# Stepwise replacements in a minibinder against a Tatumella lipoprotein

The target is a putative T6SS immunity periplasmic lipoprotein from Tatumella.

Target sequence: MIKHTLLCVPVLLTGCCGPGDRLPEIRYAQVNLSGKLPCITYAVSQGDHISAVQIASESSEGRAFFRFFTEDPPFPKKGQCLPLFEYPFKSAMSYSVYYSIYNINNPETFEVKARFTLSDQK

Starting binder sequence: QSIAELVERVRELIRQLEAAGRREIADLLAEEFERLVRRAAEAESPEERERYRRLLERIYRIVYRILYQ

Structure prediction before any mutation:
Amino acid sequence: MIKHTLLCVPVLLTGCCGPGDRLPEIRYAQVNLSGKLPCITYAVSQGDHISAVQIASESSEGRAFFRFFTEDPPFPKKGQCLPLFEYPFKSAMSYSVYYSIYNINNPETFEVKARFTLSDQK
Amino acid sequence: QSIAELVERVRELIRQLEAAGRREIADLLAEEFERLVRRAAEAESPEERERYRRLLERIYRIVYRILYQ
Repeated sequence: MIKHTLLCVPVLLTGCCGPGDRLPEIRYAQVNLSGKLPCITYAVSQGDHISAVQIASESSEGRAFFRFFTEDPPFPKKGQCLPLFEYPFKSAMSYSVYYSIYNINNPETFEVKARFTLSDQK
Repeated sequence: QSIAELVERVRELIRQLEAAGRREIADLLAEEFERLVRRAAEAESPEERERYRRLLERIYRIVYRILYQ
């Protein structure tokens, strides 16, 4: 008779759970690459404002970029390209851009995501 | 959840970014976040404190996403 003592390691909850543990809702932007810079747009609702921006390169050579906006956040306009904050985009590289959106008229929050690869022309 | 508890939760996520070797984004986040924490400590009304608390909840979710990208 062979005794096998297998102990399942109990998963201990450290009390990290709270109302803020859910990932943000992601909505996907439209991206137009016909100009020198990406033009990122989404379906803006009245009262939307940008509370944070992240720009991430998919290459380890790209610079990290992140900003919170607290007192004077940008308010996007329908049909207008979203701000890029003078980020130094490089040709032939891929990027993900996240805009965290809050609406003063509706407490819903979400992020607008754009992912694109820039041409190696110009 | 209280402002103090949310602040510590965000700080912990930033420490996890540092431990994962993502120092550049962790340093950017820490600088921006600690400035916000100082402003939240200056809030004088219950309404202003509640606005900061809700902002901290949103910031927690953003930093959580960054950590798990």

All structures and effects on binding are computed, and none has been tested by experiment.

## 1. p.Arg39Asn/p.Glu57Gln

Binder Arg39, in helix 2, only grazes target Thr70 and Glu71, while binder Glu57, in helix 3, has no stable contact. Compared with the starting design, the two replacements produce equivalent predicted binding.

Neither new amide engages the target, which suggests that these charges contribute little here. The starting design remains the current lead.

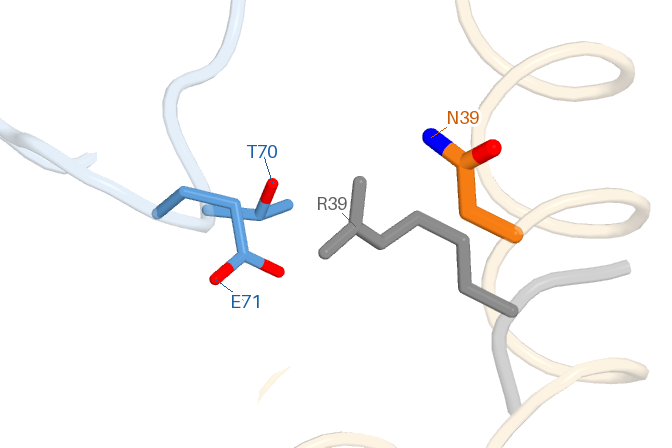
Binder p.Arg39Asn near target Thr70 and Glu71, with the old side chain in gray, the new one in orange and target residues in blue. Here and below, any dashes link polar atoms that lie close in one sampled model; the text goes by what most predictions agree on, which may be fewer bonds.

## 2. p.Glu24Lys/p.Arg58Asn/p.Arg65Lys

Binder Glu24, in helix 2, rests on target Ala64. In helix 3, binder Arg58 lies against target Tyr102 and Thr109. Binder Arg65 contacts target Pro24 and Tyr98, hydrogen-bonds to Gln54 and forms a salt bridge with Glu111. With the current lead as reference, the prediction is far worse.

The variant cannot be placed reliably on the target and is discarded. Losing two engaged guanidinium groups or reversing a charge could be responsible, but the effects cannot be separated.

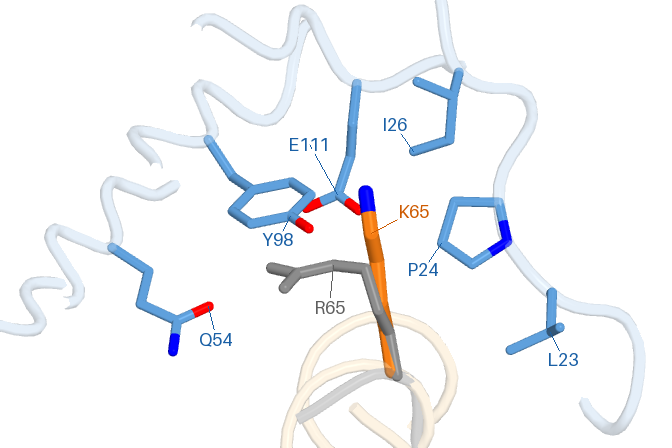
Binder p.Arg65Lys, overlaid on the earlier pose, with target Pro24, Gln54, Tyr98 and Glu111.

## 3. p.Val10Ile/p.Glu32Asn/p.Ile62Thr

Binder Val10, in helix 1, has no lasting target contact. Binder Glu32, in helix 2, touches target Phe68, and binder Ile62, in helix 3, meets target Phe66 and Ser100. If we introduce these replacements, we expect looser binding.

Binder Ile10 stays off the interface and Asn32 still touches target Phe68. Binder Thr62 keeps target Phe66 and hydrogen-bonds to Ser100 and Glu111. These bonds may not repay the cost of burying a hydroxyl, or the shorter residue 32 may be at fault. The current lead is unchanged.

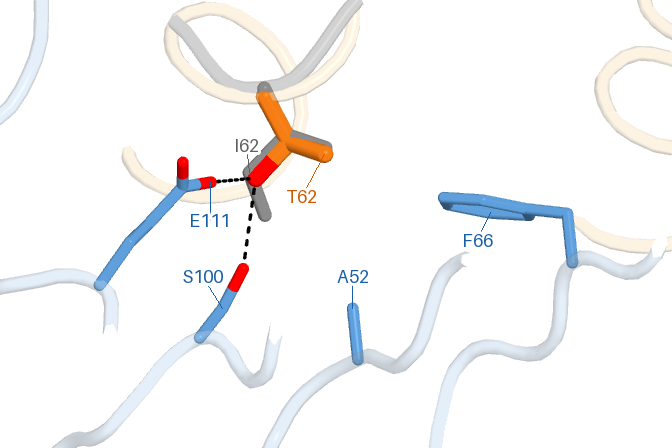
Binder p.Ile62Thr with target Ala52, Phe66, Ser100 and Glu111.

## 4. p.Leu28Gln

Binder Leu28, in helix 2, lies against target Ala64 and Phe65, where a loop runs into a strand. Glutamine here, compared with the current lead, produces tighter predicted binding.

Binder Gln28 contacts target Arg63, Ala64 and Phe66 and hydrogen-bonds to the Ala64 backbone. The amide probably helps by satisfying an exposed main-chain group, which leucine's side chain cannot do. Some nearby packing also rearranges, and the variant becomes the current lead.

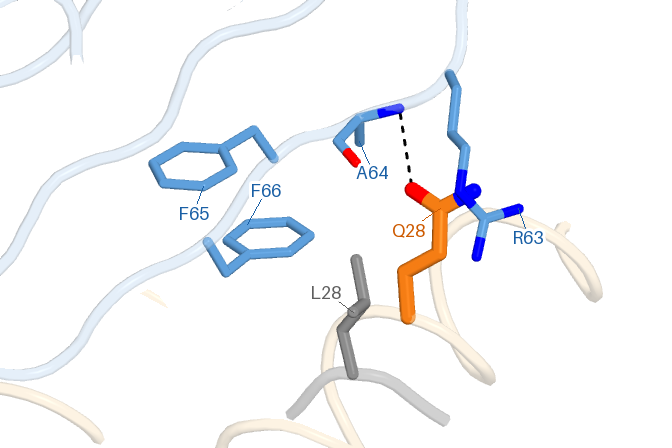
Binder p.Leu28Gln with target Arg63, Ala64, Phe65 and Phe66.

## 5. p.Glu32Asp

In the current lead, binder Glu32 runs along target Phe66, Arg67 and Phe68 and hydrogen-bonds to the Phe68 backbone. Against this reference, aspartate is predicted to be far worse.

Binder Asp32 touches only target Phe68 and lacks the backbone bond. Since the charge is conserved, the likely cause is reach: one methylene less leaves the carboxylate short of the strand. Glutamate is retained.

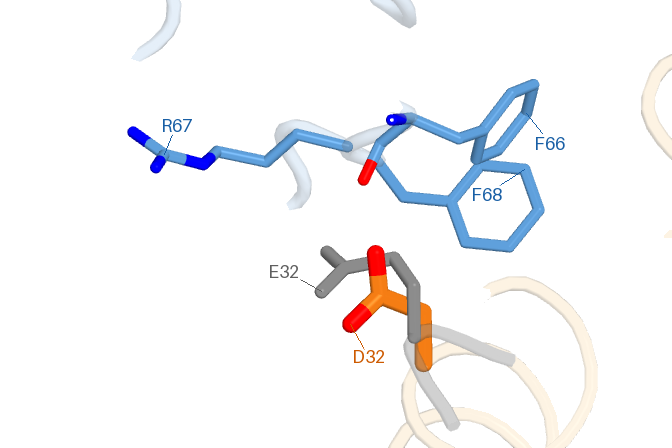
Binder p.Glu32Asp with target Phe66, Arg67 and Phe68.

## 6. p.Glu31Gln/p.Arg39Lys/p.Arg58Lys

In helix 2, binder Glu31 brushes target Arg63, and binder Arg39 brushes target Phe68 and Thr70. Binder Arg58 hydrogen-bonds to target Ser51 and contacts Tyr102 and Thr109. If we make these three replacements, we expect much looser binding.

Binder Gln31 loses contact, and both lysines touch the target only lightly. The most plausible cost is at binder position 58, where lysine keeps the charge but lacks arginine's flat, multiply donating head group. The variant is dropped.

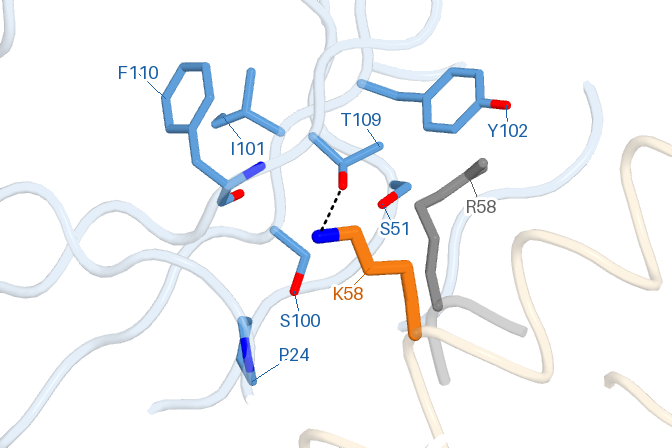
Binder p.Arg58Lys with target Pro24, Ser51, Tyr102, Thr109 and Phe110.

## 7. p.Arg58Ser/p.Ile59Asp

Binder Arg58 engages target Ser51, Tyr102 and Thr109, and its helix 3 neighbour Ile59 sits on target Phe68. Relative to the current lead, the pair of replacements gives looser modelled binding.

The binder shifts, its Ser58 makes only glancing contacts, and its Glu32 loses the backbone bond. Binder Asp59 remains against target Phe68, where a charge probably suits the aromatic surface poorly. Despite a new salt bridge from binder Arg39 to target Glu71, the current lead stands.

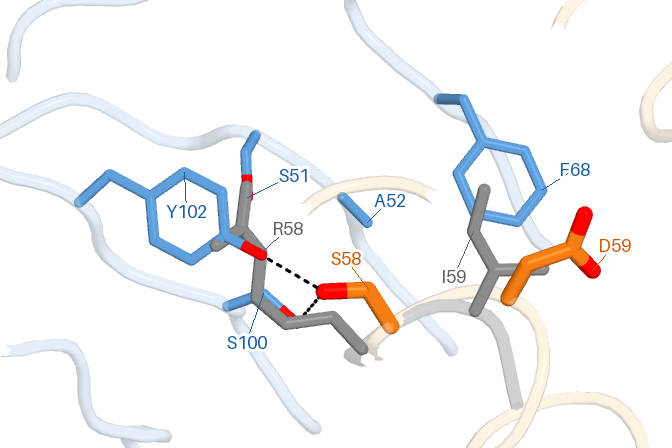
Binder p.Arg58Ser/p.Ile59Asp, with the old binder overlaid on the new pose, near target Ser51, Phe68 and Tyr102.

## 8. p.Glu32Gln/p.Ile59Met

Binder Glu32 bonds to the backbone of target Phe68, the residue on which binder Ile59 also rests. Set against the current lead, the variant is predicted to be better.

Binder Gln32 hydrogen-bonds to the backbones of both target Phe66 and Phe68, plausibly because it has glutamate's length and can donate as well as accept. Binder Met59 keeps a nonpolar contact with target Phe68, and binder Glu24 gains a backbone bond to target Ala64. Neither replacement is tested alone, and both are carried forward.

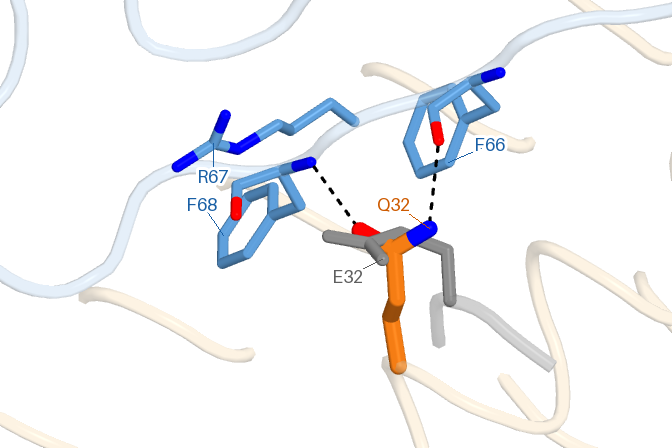
Binder p.Glu32Gln with target Phe66, Arg67 and Phe68.

## 9. p.Ile25Leu

Binder Ile25, in helix 2, contacts target Phe66. Its isomer leucine, compared with the current lead, produces equivalent predicted binding.

Binder Leu25 meets the same phenylalanine, so the branching pattern seems unimportant at this position. Isoleucine stays.

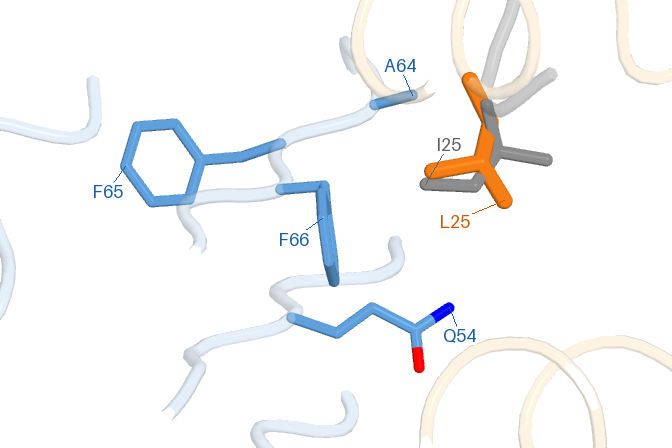
Binder p.Ile25Leu with target Gln54, Ala64, Phe65 and Phe66.

## 10. p.Tyr60Phe

Binder Tyr60, in helix 3, lies on target loop residues Pro19 and Gly20 and hydrogen-bonds to Asp21. With the current lead as reference, the prediction is about the same.

Binder Phe60 keeps only the contact with target Gly20. The hydroxyl's bond appears dispensable, perhaps because water substitutes for it. The replacement is not adopted.

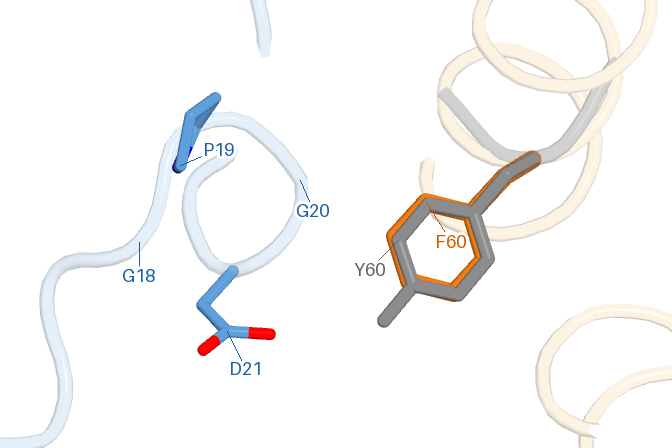
Binder p.Tyr60Phe with target Gly18, Pro19, Gly20 and Asp21.

## 11. p.Arg39Glu/p.Tyr64Arg/p.Arg65Val

Binder Arg39 now hydrogen-bonds to target Thr70. Binder Tyr64, in helix 3, covers target Gly20 through Leu23 and bonds to the Asp21 backbone. Binder Arg65 engages target Pro24, Gln54, Tyr98 and Glu111. If we replace all three, we expect binding to hold steady.

Binder Glu39 disengages, Arg64 preserves the backbone bond, and Val65 touches target Pro24 and Glu111 without polar bonds. The salt bridge from binder position 65 thus seems nonessential, although new packing elsewhere may compensate. The current lead is kept.

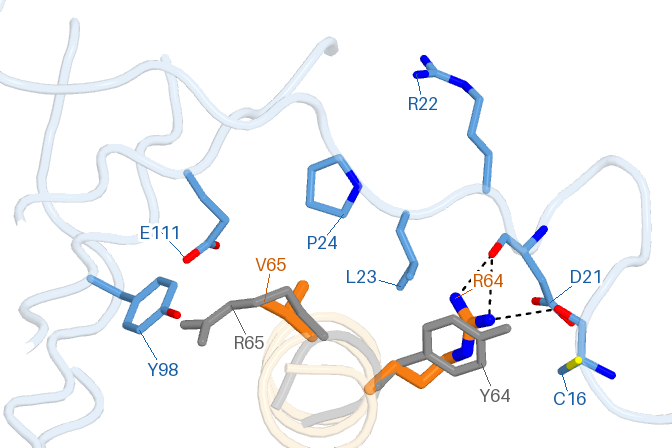
Binder p.Tyr64Arg/p.Arg65Val with target Asp21, Leu23, Pro24, Tyr98 and Glu111.

## 12. p.Leu29Arg/p.Leu55Ile

Binder Leu29, in helix 2, rests on target Phe66, and binder Leu55, in helix 3, on target Phe68 and Thr70. Compared with the current lead, these replacements produce far looser predicted binding.

No reliable bound arrangement emerges, so new contacts cannot be assigned. A long, charged side chain in place of binder Leu29 would plausibly disrupt the nonpolar patch, though Ile55 may also contribute. Both are discarded.

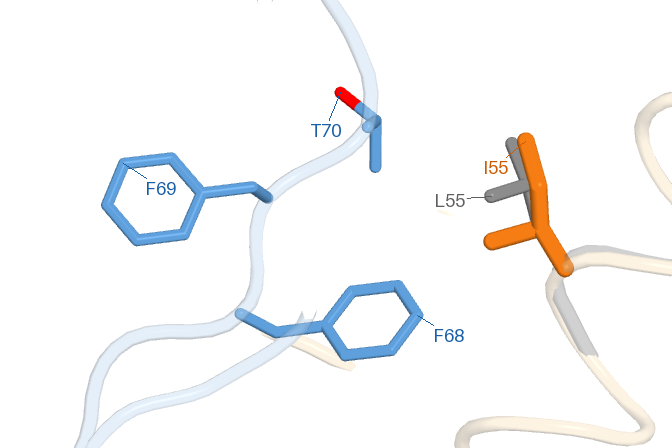
Binder p.Leu55Ile, overlaid on the earlier pose, with target Phe68, Phe69 and Thr70.

## 13. p.Arg9Met/p.Leu36Ala/p.Tyr64Gln

Binder Arg9, in helix 1, has no stable contact in the current lead, and Leu36, in helix 2, skims target Phe68 and Thr70. Binder Tyr64 spans target Gly20 through Leu23. Against this reference, the computed outcome is far worse.

The pose moves, none of the new residues holds a contact, and binder Glu24 parts from target Arg63 and Ala64. Losing the grip on the loop, which binder Arg64 partly kept in step 11, may matter. Alanine could also loosen the binder's own packing. The variant is rejected.

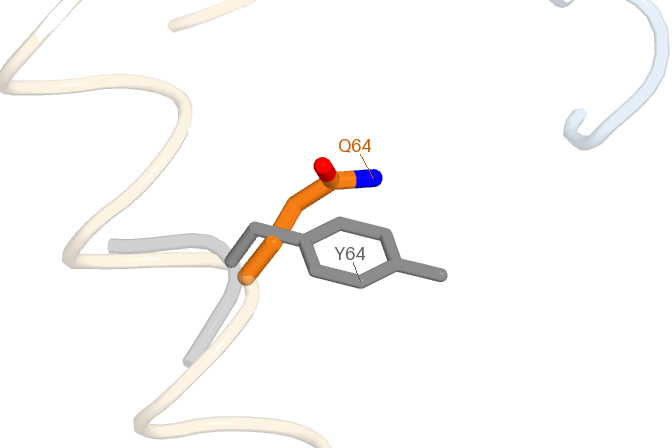
Binder p.Tyr64Gln, with the old binder overlaid on the new pose and no target residue close enough to draw.

## 14. p.Glu24Thr/p.Arg51Asn/p.Tyr60His

Binder Glu24 bonds to the backbone of target Ala64, and binder Arg51, in helix 3, to that of target Thr70. Binder Tyr60 contacts target Pro19 through Asp21. If we introduce these replacements, we expect much looser binding.

All three positions lose contact, the binder shifts, and its Gln28 loses backbone bonds to target Ala64 and Phe66. Shortening three widely spaced side chains probably removes supports that together set the orientation. The current lead stands.

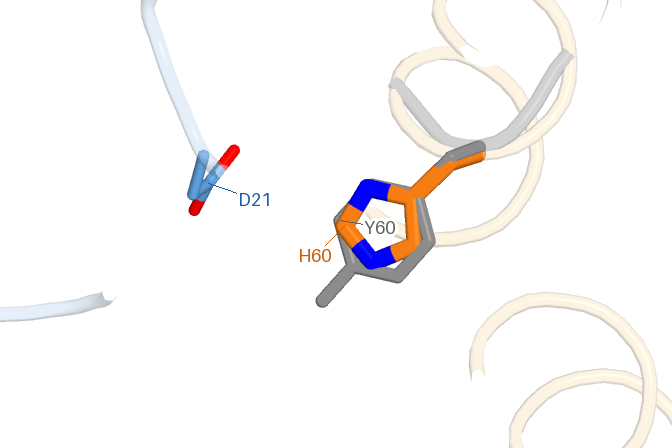
Binder p.Tyr60His, with the old binder overlaid on the new pose, near target Asp21.

## 15. p.Tyr64Leu/p.Tyr68His

Binder Tyr64 lies along target Gly20 through Leu23, while binder Tyr68, at the end of helix 3, just reaches target Leu23. Relative to the current lead, the replacements give equivalent modelled binding.

Both new side chains settle against target Leu23, and the backbone bond to target Asp21 is gone. Some packing against this loop may therefore be enough, without an aromatic ring at binder position 64. The variant is not adopted.

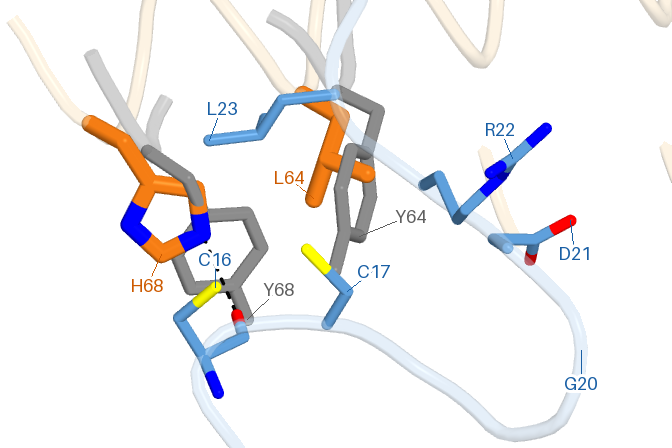
Binder p.Tyr64Leu/p.Tyr68His with target Gly20, Asp21, Arg22 and Leu23.

## 16. p.Gln69Glu

The binder's C-terminal Gln69 touches target Tyr98. With the current lead as reference, glutamate is predicted to be equivalent.

Binder Glu69 makes the same contact, and its charge probably stays solvated at the chain end. Glutamine is retained.

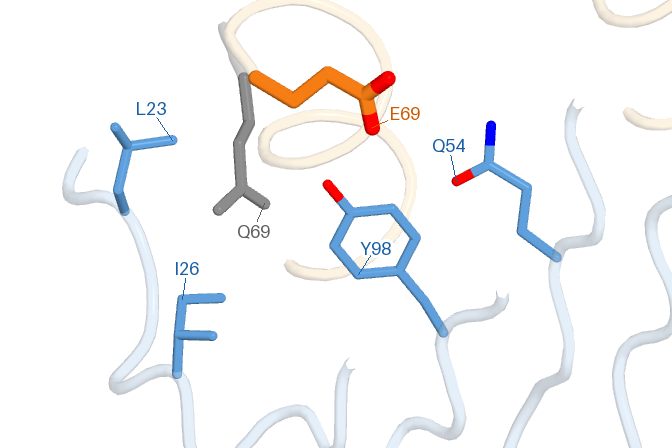
Binder p.Gln69Glu with target Leu23, Ile26, Gln54 and Tyr98.

## 17. p.Ile25Ala/p.Glu57His/p.Arg58Leu

Binder Ile25 contacts target Phe66, and binder Glu57 grazes target Pro19. Binder Arg58 hydrogen-bonds to target His49 and Ser51 and lies against Phe68 and Tyr102. If we make these replacements, we expect looser binding.

Binder Ala25 still meets target Phe66, and binder His57 remains peripheral. Binder Leu58 fits against target Ser51, Ala52, Phe68 and Ser100 but forms no hydrogen bonds. Their loss is a likely cost, as is the smaller side chain at binder position 25. The current lead is unchanged.

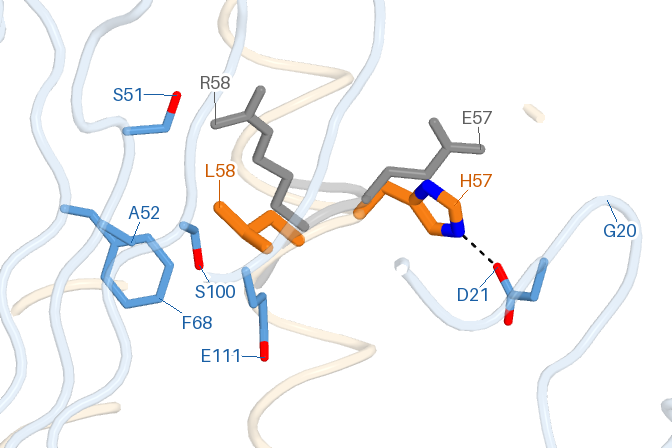
Binder p.Glu57His/p.Arg58Leu, with the old binder overlaid on the new pose, near target Gly20, Asp21, Ser51 and Phe68.

## 18. p.Leu29Phe

Binder Leu29 sits against target Phe66. Phenylalanine here, compared with the current lead, produces far looser predicted binding.

Binder Phe29 touches the same residue, so the contacts do not explain the drop. The rigid ring may be too bulky for the available space. It is not carried forward.

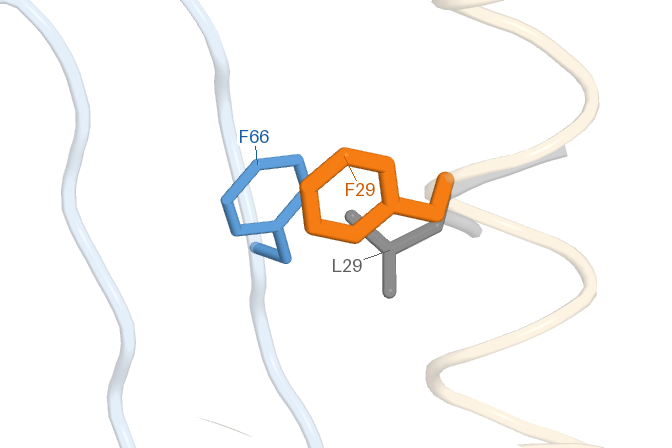
Binder p.Leu29Phe with target Phe66.

## 19. p.Leu29Ile/p.Ile62Val/p.Tyr68His

Binder Leu29 contacts target Phe66, binder Ile62 sits among target Ala52, Phe66, Phe68 and Ser100, and binder Tyr68 skims target Leu23. Set against the current lead, the variant is predicted to be better.

Binder Ile29 and His68 keep their predecessors' contacts, while Val62 retains target Ala52 and Phe66. Binder Arg61 gains a hydrogen bond to target Tyr102, but binder Arg58 loses one to target Ser51. This exchange offers no clear explanation, although compact aliphatic residues may fit better around target Phe66. The three replacements are kept together.

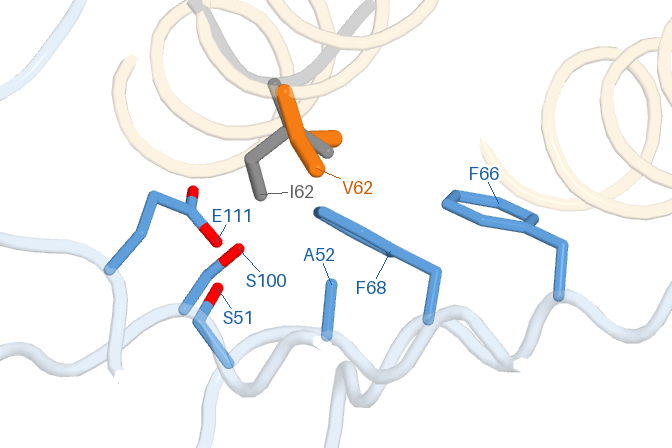
Binder p.Ile62Val with target Ala52, Phe66, Phe68 and Ser100.

## The resulting design

The best design carries p.Leu28Gln/p.Leu29Ile/p.Glu32Gln/p.Ile59Met/p.Ile62Val/p.Tyr68His, from steps 4, 8 and 19. It is predicted to be far better than the starting design, and its interface is modelled with confidence.

Final binder sequence: QSIAELVERVRELIRQLEAAGRREIADQIAEQFERLVRRAAEAESPEERERYRRLLERMYRVVYRILHQ

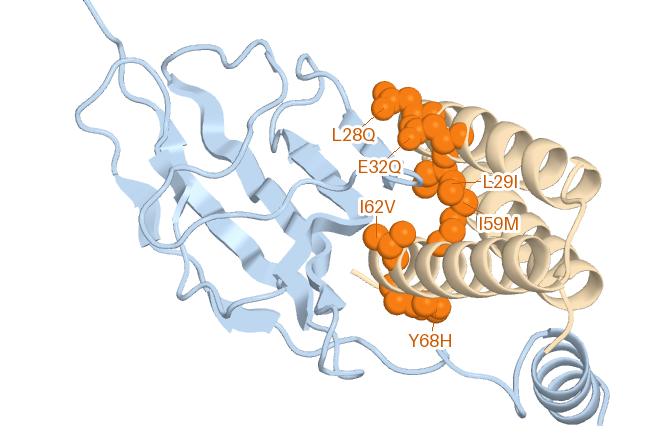
The whole final complex, with the target in pale blue, the binder in pale orange and side chains that differ from the start as orange spheres.

## What this target wants from a binder

The predictions favor long polar side chains on helix 2 that reach the target backbone at Ala64, Phe66 and Phe68. Binder Glu24, Gln28 and Gln32 supply these hydrogen bonds. The clearest evidence is the gain from glutamine alone at position 28 and the large loss from shortening position 32 to aspartate.

Around target Phe66 and Phe68, they favor medium-sized nonpolar residues, here binder Ile25, Ile29, Leu55, Met59, Val62 and Ile66. Phenylalanine at binder position 29 is strongly disfavored. Variants with a charge at 29 or 59, or a hydroxyl at 62, also fare worse, although each includes other replacements.

Arginine appears preferred at binder position 58, where it combines hydrogen bonding with packing against target Phe68 and Tyr102. Every variant that replaces it is predicted to bind more weakly, but none isolates the change.

Along the target loop from Pro19 to Pro24, keeping contact seems to matter more than any single polar bond. Binder Phe60, Arg64, Leu64 and Val65 occur in tolerated variants, whereas His60 and Gln64 lose contact in strongly disfavored ones. Overall, the predictions favor a binder that stays against this loop, covers the two phenylalanines without excess bulk or charge, and reaches the exposed backbone beside them.